# Fitting a nanobody to a GNAT acetyltransferase

A protein surface built largely from strands and loops mixes greasy side chains with charges and exposed backbone. A binder must cover the greasy parts while compensating any polar group it takes away from water. Here a nanobody (VHH) faces that problem on a GNAT acetyltransferase from Lachnospiraceae.

Target sequence: MLTYDDALNMNYYKKTTFSGWMENMRFKITKDTSDDGEDIFHAWIWQGPYIFDLVPAEKKIEHTEPFTEDGRKATVDWINKEFDSHLDLYGKKVCR

Starting nanobody: EVQLVESGGGVVQPGGSLRLSCAASGSIFSDLVLYWYRQAAGIERELIATILTDGDTDYVDSVKGRFTISRDNSENTMYLQMNSLRAEDTGLYYCAAALREGFEISDYWGQGTLVTVSS

All structures and binding changes are computed, and none is confirmed by measurement. Numbering runs sequentially along each chain rather than following an antibody scheme. Each mutant is made from, and compared with, the best design so far, called the working design.

## 1. A98T, R100K and I105T

What do these replacements do to the interaction with the target?

Prediction: They tighten it greatly, and this mutant becomes the working design.

The starting nanobody has no reliable placement, but its CDR3 loop now settles around target Trp21. Binder Thr98 touches that ring and hydrogen-bonds to target Arg26, while binder Lys100 lies against target Trp21 and Cys95. Binder Thr105 pairs backbone to backbone with target Ser19, also hydrogen-bonds to that backbone through its side chain, and rests on target Gly20 and Trp21. Threonine suits such strand-like pairing, though no single replacement can take the credit.

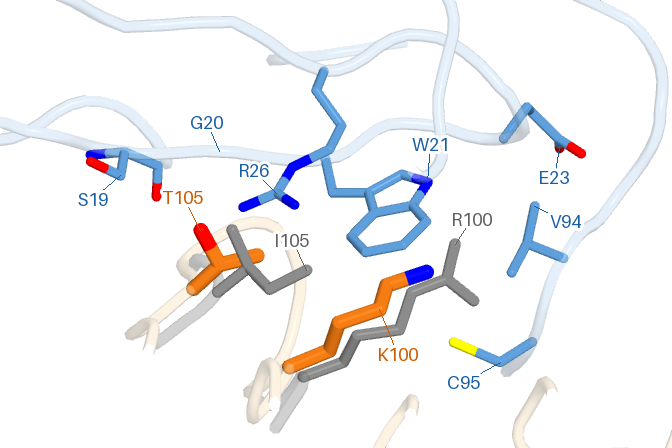
I105T and R100K near target Ser19, Trp21 and Cys95, with old side chains gray, new ones orange and target residues blue. Only one of the repeated predictions is pictured each time, with dashes for its possible hydrogen bonds; a bond that most other predictions lack is treated as absent in the text.

## 2. L52F, D54I and E104D

What do these replacements do to the strength of the complex?

Prediction: They weaken it sharply.

In the working design, binder Leu52 touches target Val94, binder Glu104 touches target Phe18, and binder Asp54 has no steady partner. The mutant cannot be placed with confidence, and the contacts do not reveal which replacement is responsible.

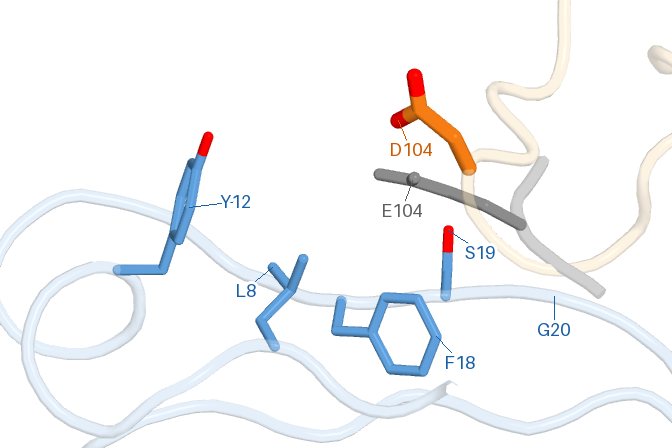
E104D beside target Leu8, Tyr12 and Phe18.

## 3. T105P

Would the T105P mutant outcompete the working design for the target?

Prediction: No, it would plausibly lose by a wide margin.

Proline lacks both the backbone NH and the hydroxyl that binder Thr105 can offer target Ser19. Disrupted pairing there probably explains why no convincing complex emerges.

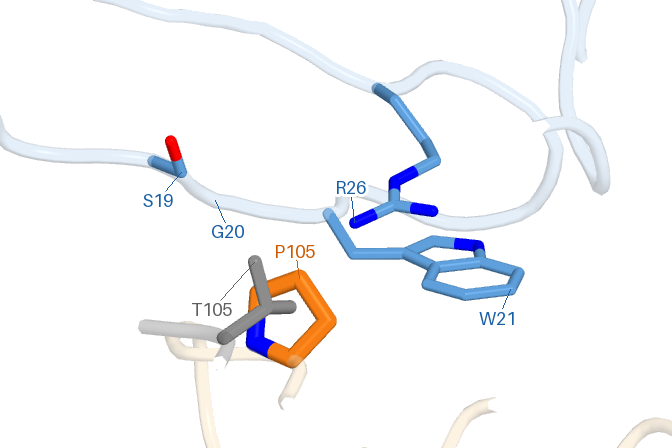
T105P beside target Ser19, Gly20 and Trp21.

## 4. D107L

Does D107L compromise binding?

Prediction: Yes, severely.

Binder Asp107, in CDR3, forms a salt bridge with target Arg26 and touches target Ile51. Leucine could offer greasy contact but cannot balance the arginine's charge, a likely reason the mutant finds no settled position.

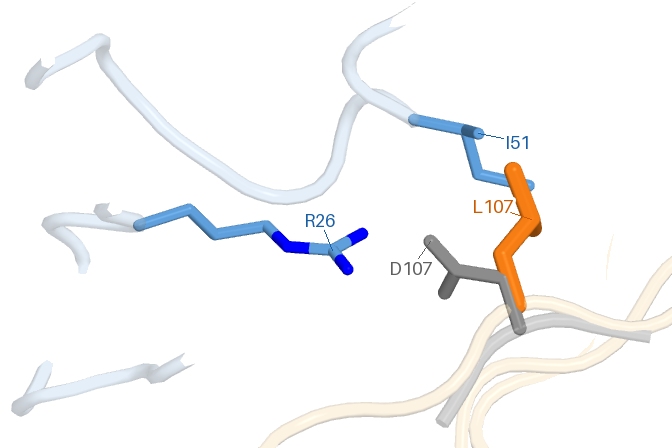
D107L laid onto the earlier pose, beside target Arg26 and Ile51.

## 5. Y35R

Is the Y35R mutant worse at binding than the working design?

Prediction: Yes, it is far worse.

Binder Tyr35, in CDR1, lies against target Pro49 and Ile51 and hydrogen-bonds to target Arg26 and the Pro49 backbone. With arginine, the placement becomes uncertain, perhaps because a positive charge replaces the ring next to an already positive target residue.

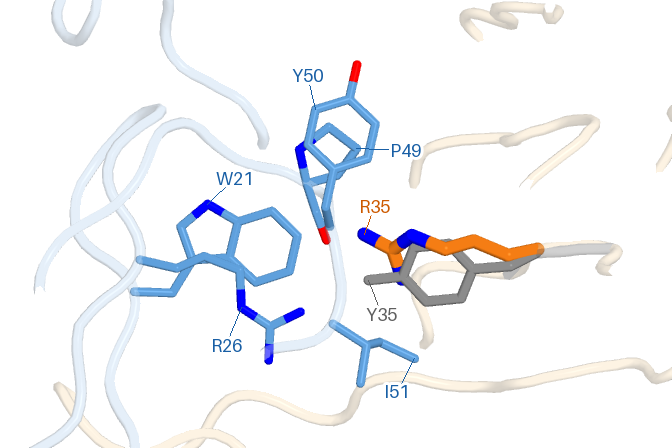
Y35R laid onto the earlier pose, beside target Arg26, Pro49 and Ile51.

## 6. K100R, G102H and T105Q

How do these replacements affect the interaction?

Prediction: They loosen it greatly.

Binder Lys100 and Thr105 both rest on target Trp21, which binder Gly102 only grazes. The mutant has no dependable pose. Glutamine may be too long to reproduce threonine's bond to target Ser19, or histidine may restrict the loop, but these effects cannot be separated.

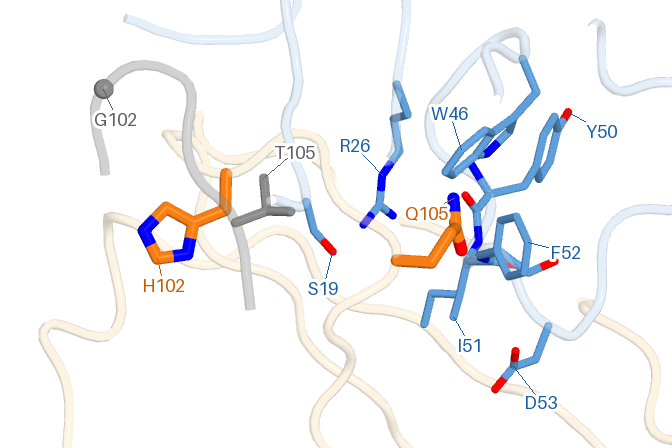
T105Q and G102H laid onto the earlier pose, with target Ser19, Arg26 and Ile51.

## 7. Y35R, F103M and E104R

What happens to the strength of the complex with these replacements?

Prediction: It falls steeply.

Binder Phe103 nestles against target Leu2, Asp6 and Met22 and pairs its backbone with target Trp21, while binder Glu104 touches target Phe18. The mutant loses any clear placement. Y35R does that alone, so this result says little about the other two replacements.

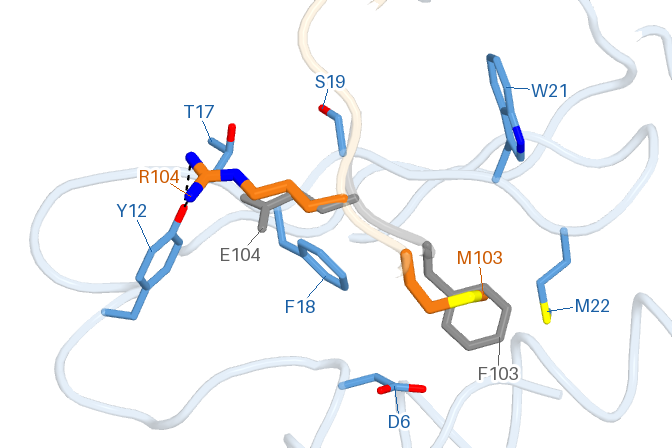
F103M and E104R near target Asp6, Phe18, Trp21 and Met22.

## 8. L52F

Would the L52F mutant outcompete the working design?

Prediction: Yes, plausibly it would, and it becomes the working design.

In CDR2, binder Leu52 touches target Val94, whereas phenylalanine reaches target Trp21, Pro49 and Arg96. A broad, flat ring probably covers these surfaces better. The loss in mutant 2 therefore seems to come from D54I, E104D or the combination.

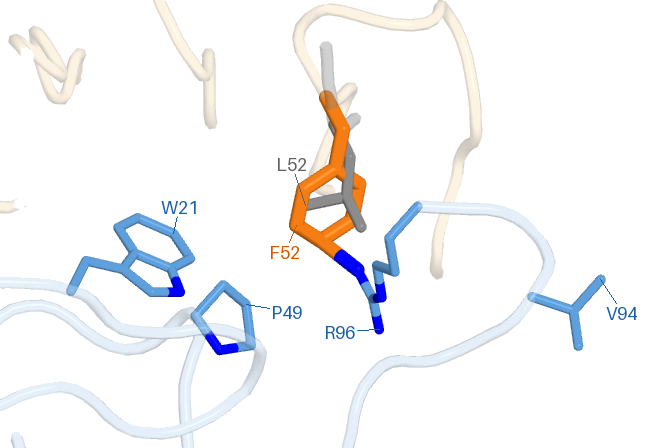
L52F among target Trp21, Pro49, Val94 and Arg96.

## 9. Y35W

Is binding compromised by Y35W?

Prediction: Yes, badly.

Tryptophan keeps contact with target Pro49 and Ile51 and adds target Trp21, but tyrosine's hydrogen bonds disappear. Binder Tyr37 also loses its bond to the target Ile51 backbone, and binder Thr50 leaves target Pro49. The larger ring seems to disturb its neighbours.

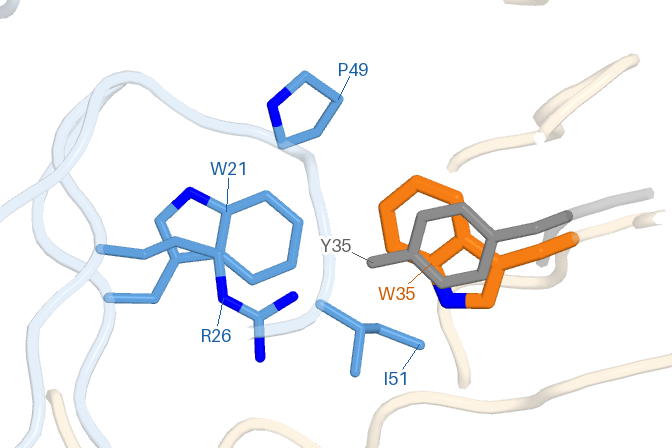
Y35W among target Trp21, Arg26, Pro49 and Ile51.

## 10. D54E

Does the D54E mutant bind worse than the working design?

Prediction: No, it is about equivalent, and the working design keeps Asp54.

Binder Asp54 only brushes target Cys95, and glutamate finds no lasting contact. Lengthening an acidic side chain probably matters little at this fringe of the interface.

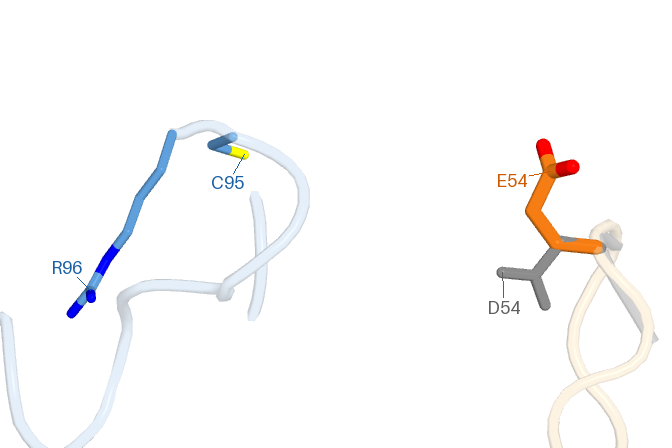
D54E near target Cys95 and Arg96.

## 11. F103L

What does F103L do to the interaction?

Prediction: It loosens it greatly.

Leucine remains hydrophobic, yet the mutant has no trustworthy pose. The patch formed by target Leu2, Asp6 and Met22 apparently needs the size or flatness of phenylalanine, which may also steady the backbone pairing with target Trp21.

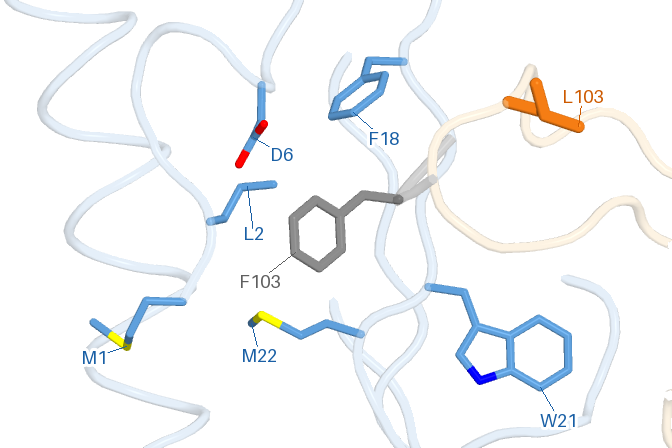
F103L laid onto the earlier pose, beside target Leu2, Asp6 and Met22.

## 12. T98W

What does T98W do to the strength of the complex?

Prediction: It weakens it drastically.

Binder Thr98 fits against target Trp21 while hydrogen-bonding to target Arg26. Tryptophan removes the hydroxyl and is probably too bulky for this space. No well-defined complex remains.

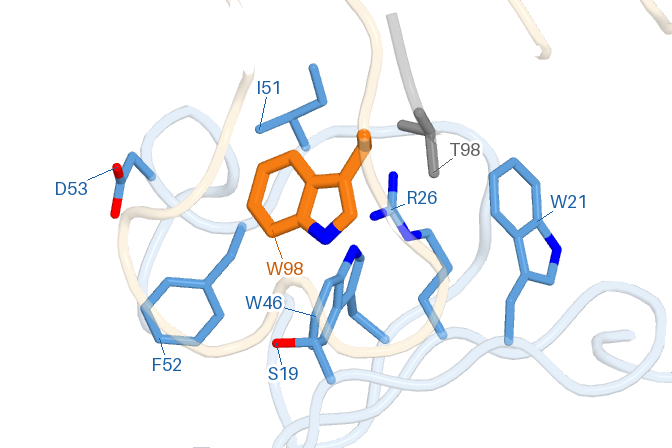
T98W laid onto the earlier pose, among target Trp21, Arg26 and Ile51.

## 13. Y35T

Would the Y35T mutant beat the working design to the target?

Prediction: No, it would plausibly lose heavily.

Threonine retains a hydroxyl but makes no steady contact, presumably being too short to reach target Arg26 and Pro49. A new salt bridge between binder Asp56 and target Arg96 does not compensate. Taken with Y35R and Y35W, this suggests that tyrosine's ring and the position of its hydroxyl matter together.

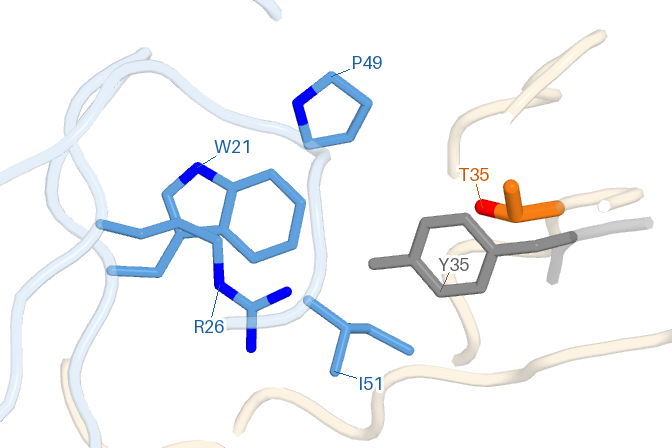
Y35T near target Arg26, Pro49 and Ile51.

## 14. F103G

Does F103G compromise binding?

Prediction: Yes, severely.

Glycine could in principle still pair with the backbone of target Trp21, but it offers no side chain to target Leu2, Asp6 and Met22. As with leucine, the pose becomes unreliable, so the capacity for backbone pairing appears insufficient.

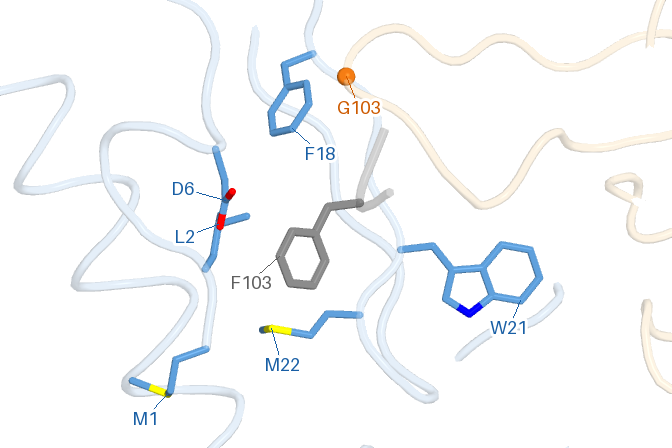
F103G laid onto the earlier pose, beside target Leu2, Asp6, Trp21 and Met22.

## 15. F52E

Is the F52E mutant a worse binder than the working design?

Prediction: Yes, much worse.

Binder Phe52 lies against target Trp21, Pro49 and Arg96, whereas glutamate merely skims the tryptophan and forms no salt bridge with the arginine. Since leucine also makes packing contact here, the position seems to prefer nonpolar surface to negative charge.

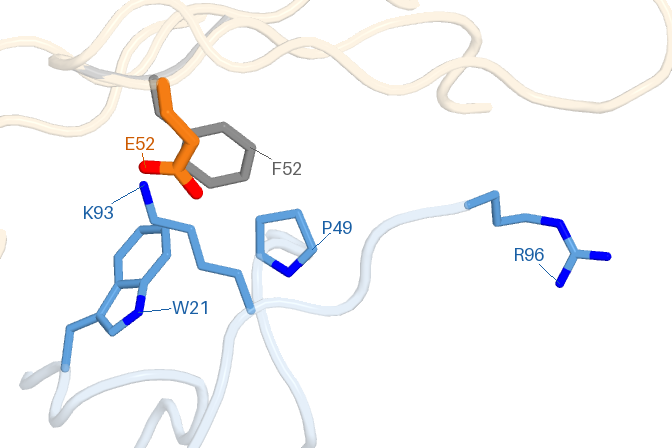
F52E near target Trp21, Pro49 and Arg96.

## 16. E104R

What does E104R do to the interaction?

Prediction: It tightens it, and the replacement joins the working design.

Arginine keeps glutamate's contact with target Phe18 and also reaches target Leu8, while binder Phe52 gains contact with target Cys95. No new salt bridge appears, so the benefit may come from packing by the longer side chain. Its presence in mutant 7 shows how a useful replacement can hide among others.

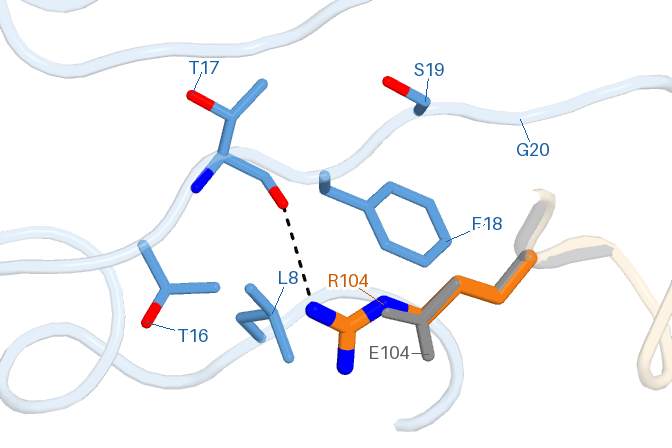
E104R beside target Leu8, Thr17 and Phe18.

## What this target wants

The best design overall carries L52F, A98T, R100K, E104R and I105T. It has a confidently modelled interface and is predicted to bind far better than the starting nanobody.

Final sequence: EVQLVESGGGVVQPGGSLRLSCAASGSIFSDLVLYWYRQAAGIERELIATIFTDGDTDYVDSVKGRFTISRDNSENTMYLQMNSLRAEDTGLYYCAATLKEGFRTSDYWGQGTLVTVSS

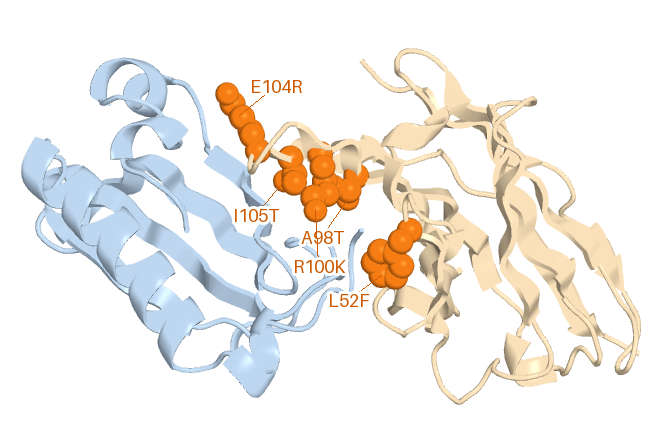
The whole final complex, with the target pale blue, the binder pale orange and side chains that differ from the start as orange spheres.

The predictions favor a CDR3 that pairs with the target strand at Ser19 and Trp21, using the backbones of binder Thr105 and Phe103. That stretch of the binder does best with an aromatic ring at 103, a long side chain such as arginine at 104, and threonine at 105. Target Arg26 is best met by the hydroxyls of binder Tyr35 and Thr98 and the negative charge of binder Asp107.

Around this core, the models favor nonpolar packing. In the final complex, binder Phe52 rests on target Pro49, Val94 and Cys95, and binder Val33 and Lys100 touch target Trp21. The binder's framework residues Tyr37 and Trp109, never varied here, cover target Ile51 and Leu54.

The predictions argue against replacing binder Tyr35, shrinking Phe103, or introducing negative charge at 52, great bulk at 98, proline at 105 or a greasy side chain at 107.